Interviewer: Which surface does the binder cover? The target is a DUF116 domain-containing protein from unclassified Elusimicrobiota, possibly a single domain of it.

Target sequence: MFPCLKKEKYSEKEYNAAVEKMNRAMESRFAAVPFNERLIFVPQCLRNIGKCKATECGSYYICMECGACKVGPLAAKARALGYKGFYILKGGRTVEKLLKELKPKAILGIACYFEGFQGFKEGQKHGVIVQFSPLTKDGCVHTDLDLEETIKVIEKY

Starting minibinder: QSVDREVMEEMLEMMIEMAEKHGDEELLKAAKKVQEVAKKAESGDPKAEKEFDRLVNQLFDMLLDD

Predicted starting complex, target first:
């Protein structure tokens, strides 16, 4: 479970709704950033671990678009559009490292709402525009997403 | 670099409702202030636009506070 937002006055539903509204409020700012100045981050729990051919690079993986899971189609779409980079994160701490190294103008985080909220905080701290696309299943072992909806966010320009 | 004002209005209304329900007077005051300045910013006044952006960032900081 992600860290609490420090205000115990609000339920999980209320924080999730706030994150959704912040995400929508930032959507046009994200769309205004050229693809080649945006990164995409996906969590490693989307990987089909038994079949995944991603290349390990320390704290993240690079998708080889092998087709064994939904990460491949997303990576392919990002590459075709000319995204600056597409990274499979081993953990949330890698976000700050990559922001400092690559200095993108925007990131799209594919994450649960709590990780999305942390990503928004990190982006604001580094002056990076943040957009989220939610996972559809809770859990650290195996998760999922709506591919069509996620591609719509990736394509926004 | 302004936030889409229609989406911002929806967000502000949601935040006001949350703040009222939970007695969060600081969030309520901040959200209402953004609403007031947003009306002036709709006219395209550069000073009001700048104040709007500042207040929106302050509102986000309040919600994201650790």
């Amino acid at each position: 479970m992600f860290p609490c937002l420090k205000k115990e006055k609000y339920s999980e539903k209320e924080y999730n709704a706030a994150v959704e509204k912040m995400n929508r409020a930032m959507e046009s700012r994200f769309a205004a950033v050229p693809f080649n100045e945006r990164l995409i981050f996906v969590p490693q729990c989307l990987r089909n671990i038994g079949k995944c051919k991603a290349t390990e690079c320390g704290s993240y993986y690079i998708c080889m678009e092998c087709g064994a899971c939904k990460v491949g189609p997303l990576a392919a779409k990002a590459r075709a559009l000319g995204y600056k980079g597409f990274y499979i994160l081993k953990g949330g701490r890698t976000v700050e490292k990559l922001l400092k190294e690559l200095k993108p103008k925007a990131i799209l985080g594919i994450a649960c709402y709590f990780e999305g909220f942390q990503g928004f905080k990190e982006g604001q701290k580094h002056g990076v525009i943040v957009q989220f696309s939610p996972l559809t299943k809770d859990g650290c072992v195996h998760t999922d997403l709506d591919l069509e909806e996620t591609i719509k966010v990736i394509e926004k320009y | 670099q302004s936030v889409d004002r229609e989406v911002m209005e929806e967000m502000l209304e949601m935040m006001i409702e949350m703040a009222e329900k939970h007695g969060d007077e600081e969030l309520l005051k901040a959200a209402k202030k953004v609403q007031e300045v947003a009306k002036k910013a709709e006219s395209g006044d550069p000073k009001a636009e700048k104040e709007f952006d500042r207040l929106v960032n302050q509102l986000f900081d309040m919600l994201l506070d650790d």

Designer: A mostly helical face, running from about E14 to R29 and from F114 to H126 of the target, with neighboring loops. All structures and binding effects discussed here are computed predictions, not measurements.

Interviewer: Take the mutant L63I, in the binder's third helix.

Designer: The starting design, our baseline, has no reliable pose, so L63 has no assignable contacts. Predicted affinity stays about the same. The mutant's placement is equally uncertain, and leucine stays.

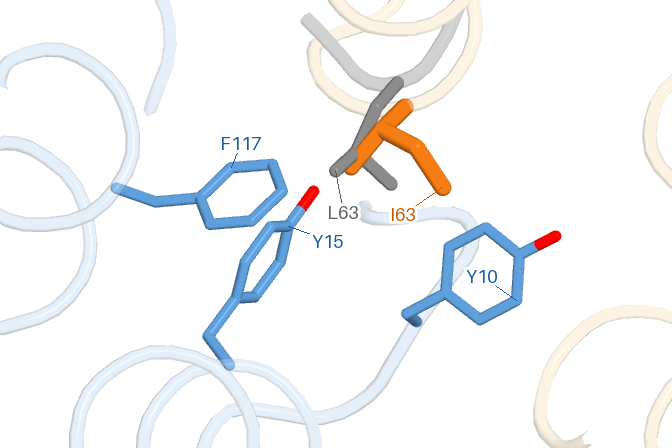
L63I near target Y10, Y15 and F117, with the old binder overlaid on the new pose, the old side chain gray, the new one orange and target residues blue. Throughout, dashed lines are the polar contacts of just the one model drawn; a bond that most other predictions lack is treated as absent in the text.

Interviewer: And A19V/M62L/L64Y?

Designer: A19 is in the first helix, the others in the third, all without known partners. The calculation disfavors this mutant, so it is dropped. With no dependable pose, no single mutation can be blamed.

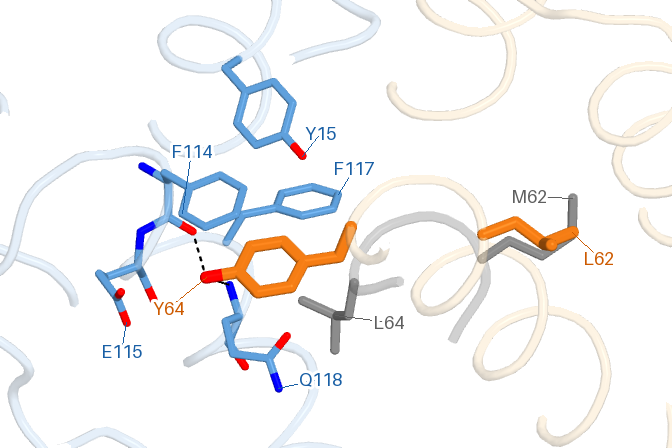
M62L and L64Y near target Y15, F114, E115, F117 and Q118.

Interviewer: What about D61S?

Designer: It removes a charge from the still unplaced third helix. The modelled interaction hardly changes, no clear pose emerges, and aspartate remains.

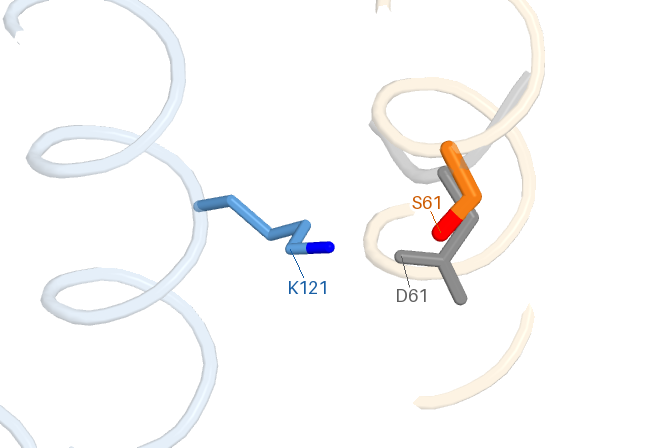
D61S near target K121.

Interviewer: M14F puts an aromatic ring in the first helix.

Designer: M14 has no defined contacts in this baseline. Predicted affinity holds level, and methionine stays. Without a settled pose, that says little about whether a ring fits.

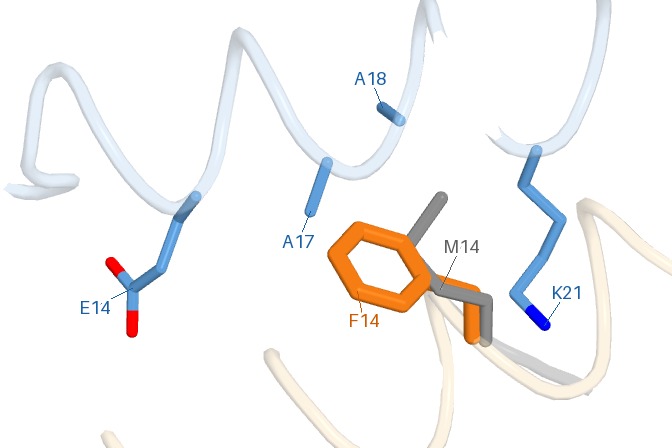
M14F near target E14, A17, A18 and K21.

Interviewer: And V3L, in the N-terminal loop?

Designer: V3 has no established partner either. The calculation is indifferent. The longer side chain leaves the pose unresolved and is not adopted.

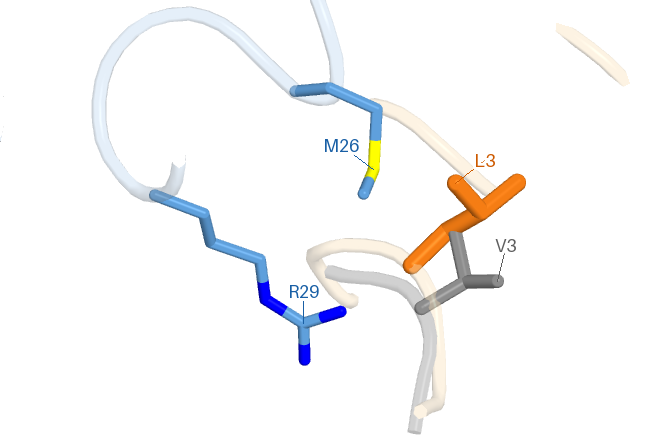
V3L near target M26 and R29.

Interviewer: Suppose it comes as V3L/E6D/D65G.

Designer: That also shortens an acid in the first helix and removes one from the C-terminal tail, neither with known contacts. The modelled interaction gets stronger, making this the baseline. A credible pose appears: L3 lies against target M26 and R29, G65 grazes target K7, and D6 has no persistent partner. Since V3L alone makes no difference, at least one other mutation seems necessary, but which is unclear.

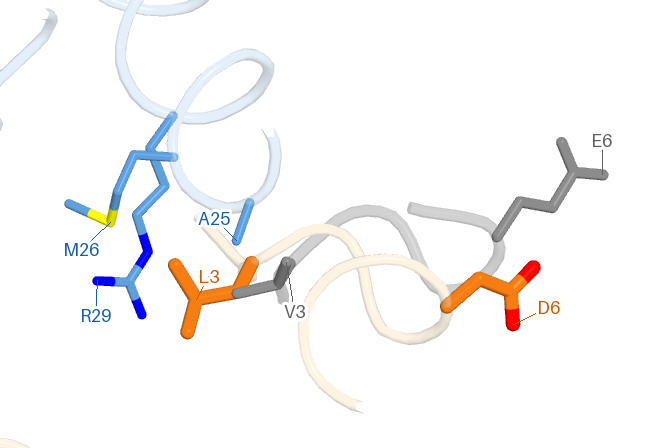
V3L and E6D near target A25, M26 and R29.

Interviewer: What does D4P do?

Designer: Binder D4, in the N-terminal loop, has a backbone-to-backbone hydrogen bond with target A25. Predicted affinity rises sharply, and proline joins the baseline.

The pose shifts, with P4 resting on target R29 and binder Q1 losing its hydrogen bond to that arginine. L3 leaves target M26 and R29 for Q124, G127 and V128. Proline restricts the backbone, so it may hold the loop where the leucine packs better.

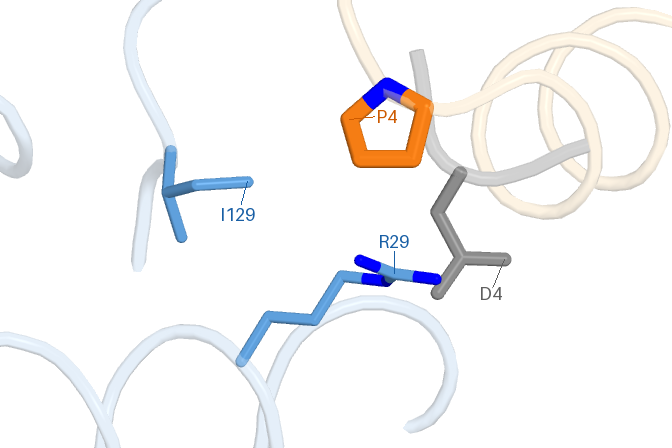
D4P near target R29 and I129, with the old binder overlaid on the new pose.

Interviewer: How about E13S?

Designer: E13, in the binder's first helix, lies against target K21 and forms a salt bridge with it. Predicted affinity barely moves, so glutamate stays. Serine hydrogen-bonds to the same lysine, suggesting that a neutral polar partner suffices here.

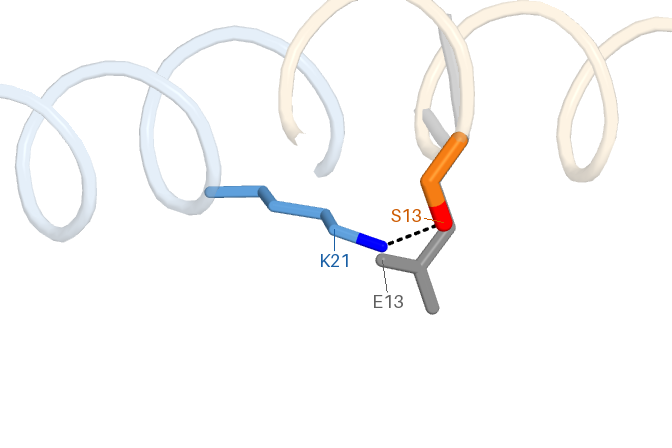
E13S beside target K21.

Interviewer: And next door, M14E?

Designer: Binder M14 now nestles among target A18, K21, M22 and F117. The modelled interaction gets much weaker, and the baseline stands.

Glutamate forms a salt bridge with target K21 but gives up the nonpolar packing. Binder D53 and N57 also lose hydrogen bonds, to target Q124 and K121 respectively, while L64 and D66 pick up K121. Charge pairing apparently cannot replace a filled hydrophobic patch.

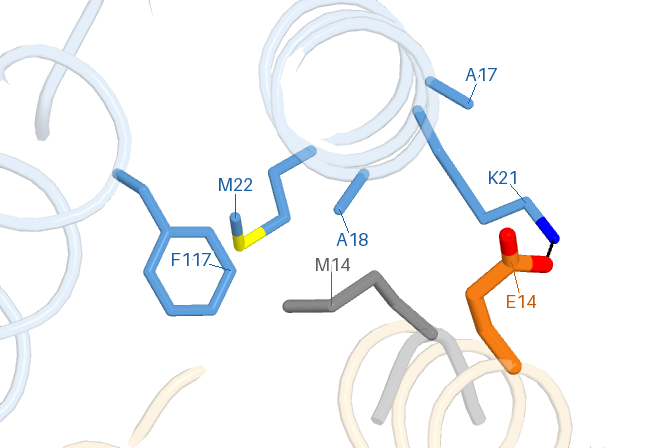
M14E with target A17, A18, K21, M22 and F117.

Interviewer: What happens with L27M, in the second helix?

Designer: Binder L27 only brushes target Y10. Predicted affinity falls steeply, so leucine is retained.

Methionine brushes Y10 too, so local contacts don't explain it. Farther away, L3 loses its packing on target Q124, G127 and V128 and moves to M26, along with P4. Perhaps L27 supports the helical bundle that positions this loop.

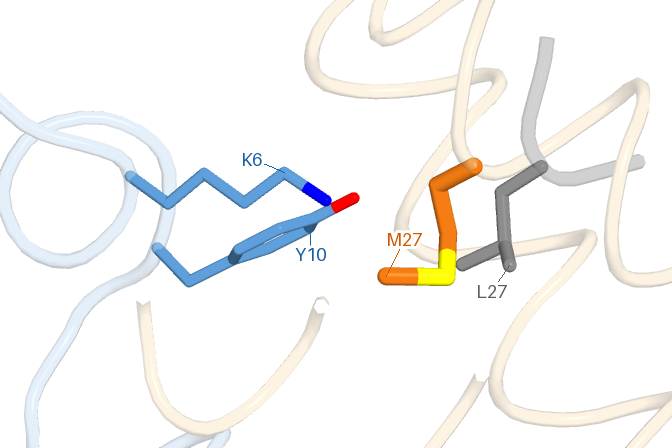
L27M near target K6 and Y10.

Interviewer: And D24E?

Designer: D24, in the loop after the binder's first helix, has a salt bridge with target K9 and a hydrogen bond to target Y10. The modelled interaction is essentially unchanged, and aspartate stays. Glutamate keeps the bridge but loses the hydrogen bond, while binder K21 gains contact with target E14. The charge may matter more than the length.

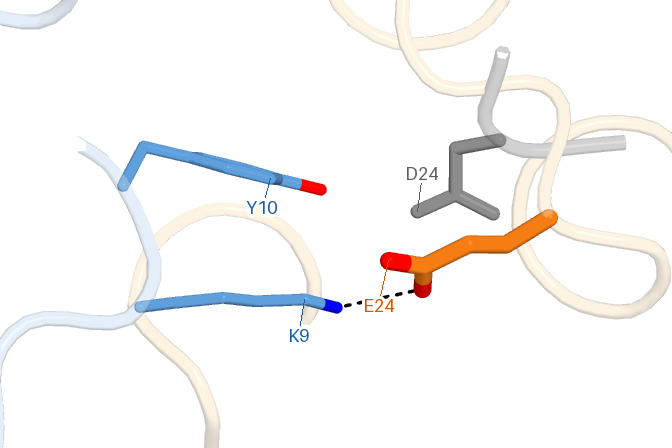
D24E with target K9 and Y10.

Interviewer: Does K32R matter?

Designer: K32, in the binder's second helix, has no lasting target contact. The calculation shows no real preference, so lysine remains. Arginine finds no partner either, as expected away from the interface.

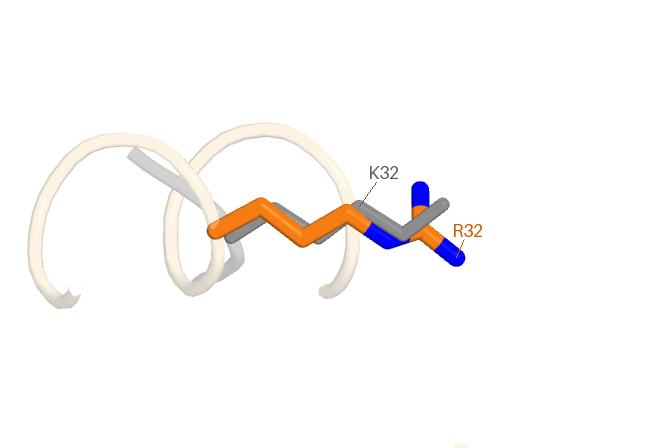
K32R, with no target residue close enough to draw.

Interviewer: What about L63I on the present baseline?

Designer: Here binder L63 sits against target Y10 and F117, its backbone hydrogen-bonded to target Y15. Predicted affinity increases, and isoleucine is carried forward.

The partners are identical, so the contacts offer no explanation, though branching nearer the backbone might fit the rings better. The same mutation is neutral in the starting design, perhaps because it needs an established pose to help.

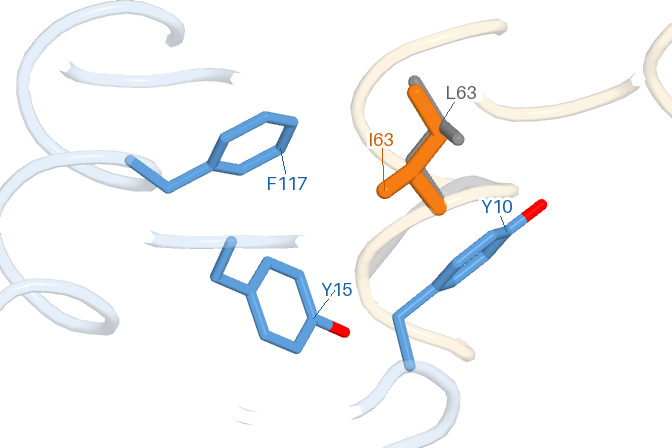
L63I with target Y10, Y15 and F117.

Interviewer: M14L swaps one hydrophobic residue for another.

Designer: It again replaces the methionine touching target A18, K21, M22 and F117. This mutant is strongly disfavored by the calculation, and M14 stays.

Leucine touches target A17, A18 and K21 but misses M22 and F117, and binder L3 slips from its packing site toward target M26. As with glutamate, the likely problem is losing methionine's long, flexible, nonpolar reach.

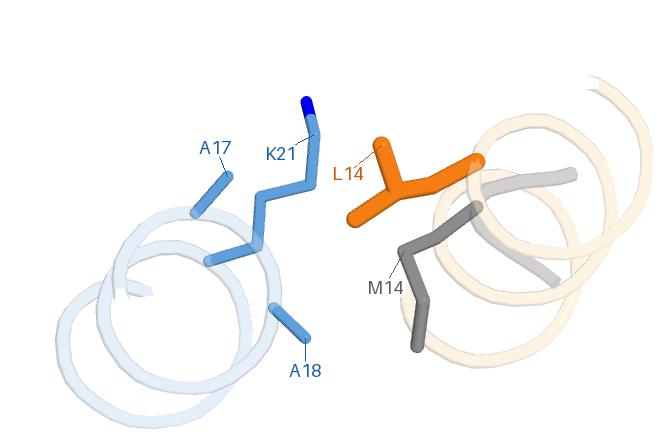
M14L near target A17, A18 and K21, with the old binder overlaid on the new pose.

Interviewer: And D66Q, at the C-terminus?

Designer: Binder D66 has no stable partner. Predicted affinity is about level, leaving the baseline in place. Glutamine just skims target Q118 and K121, probably too lightly to matter.

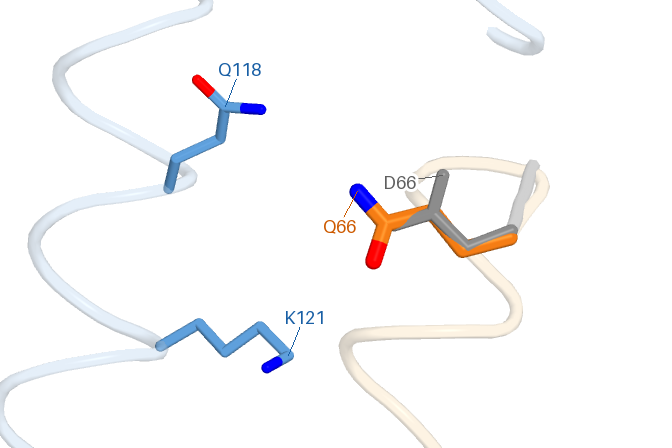
D66Q near target Q118 and K121.

Interviewer: What does V7I bring?

Designer: V7, in the binder's first helix, leans on target M26. The modelled interaction is much as before, so valine stays. Isoleucine also reaches target A25 and R29, and binder M18 gains target F117, but binder M11 loses M26. These changes may cancel out.

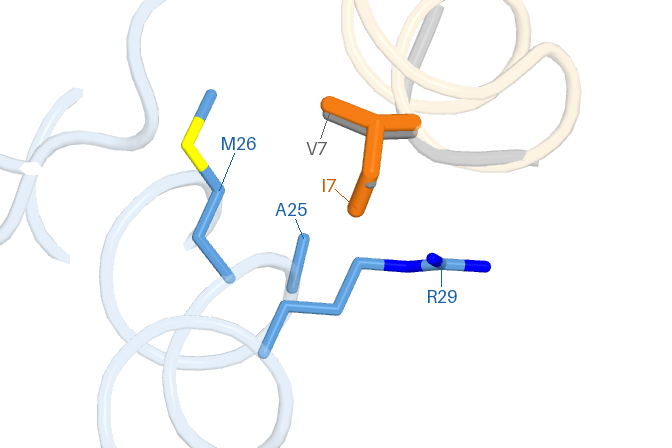
V7I with target A25, M26 and R29.

Interviewer: And F60Y/D61E/I63L, all in the third helix?

Designer: Binder F60 sits among target M22, F117, F120, K121 and Q124. D61 forms a salt bridge with target K121, and I63 contacts target Y10, Y15 and F117. Predicted affinity decreases greatly, and none of these mutations is kept.

Y60 and L63 retain their partners, but E61 loses the bridge, and binder L3 comes away from target G127, V128 and I129. Undoing L63I probably contributes. Tyrosine's hydroxyl may also suit those largely nonpolar surroundings poorly, but the effects cannot be separated.

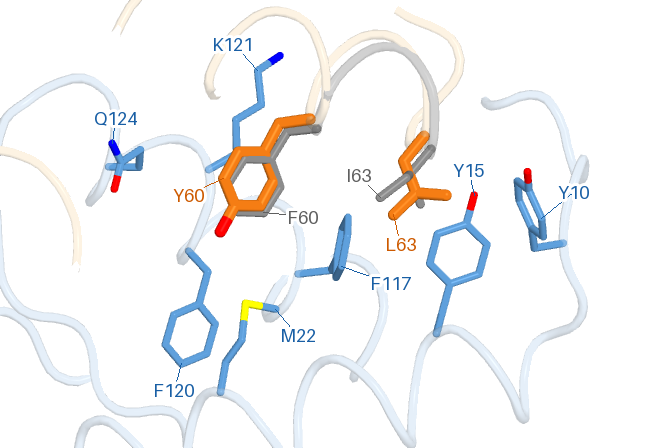
F60Y and I63L with target Y10, Y15, M22, F117, F120, K121 and Q124.

Interviewer: Which design comes out best overall?

Designer: The one carrying V3L/D4P/E6D/L63I/D65G, with a confidently predicted interface and far higher predicted affinity than the start.

Its sequence: QSLPRDVMEEMLEMMIEMAEKHGDEELLKAAKKVQEVAKKAESGDPKAEKEFDRLVNQLFDMILGD

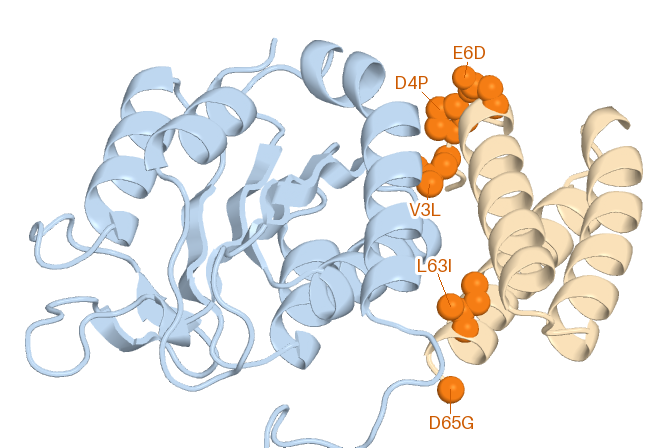
The final complex, with the target pale blue, the binder pale orange and side chains that differ from the start as orange spheres.

Interviewer: So what does this target want from a binder?

Designer: The predictions favor hydrophobic coverage of target M22, M26, F117 and F120, supplied by binder M11, M14 and F60. Position 14 prefers methionine to leucine or glutamate. At one end, isoleucine at 63 suits target Y10 and F117, with L64 beside it on target F114. At the other, proline at 4 appears to help seat L3 against target Q124 and G127 to I129.

Around that core, binder acids D6, E17, D24 and D61 pair with target R29, K21, K9 and K121 respectively, and binder N57 hydrogen-bonds to target K121 and Q124. These polar contacts are mostly not examined singly, while binder positions 13, 32 and 66 tolerate the substitutions tried.

The calculations argue against trading core packing for a salt bridge, against methionine at 27, and against changes that dislodge L3, a feature shared by several of the largest predicted losses.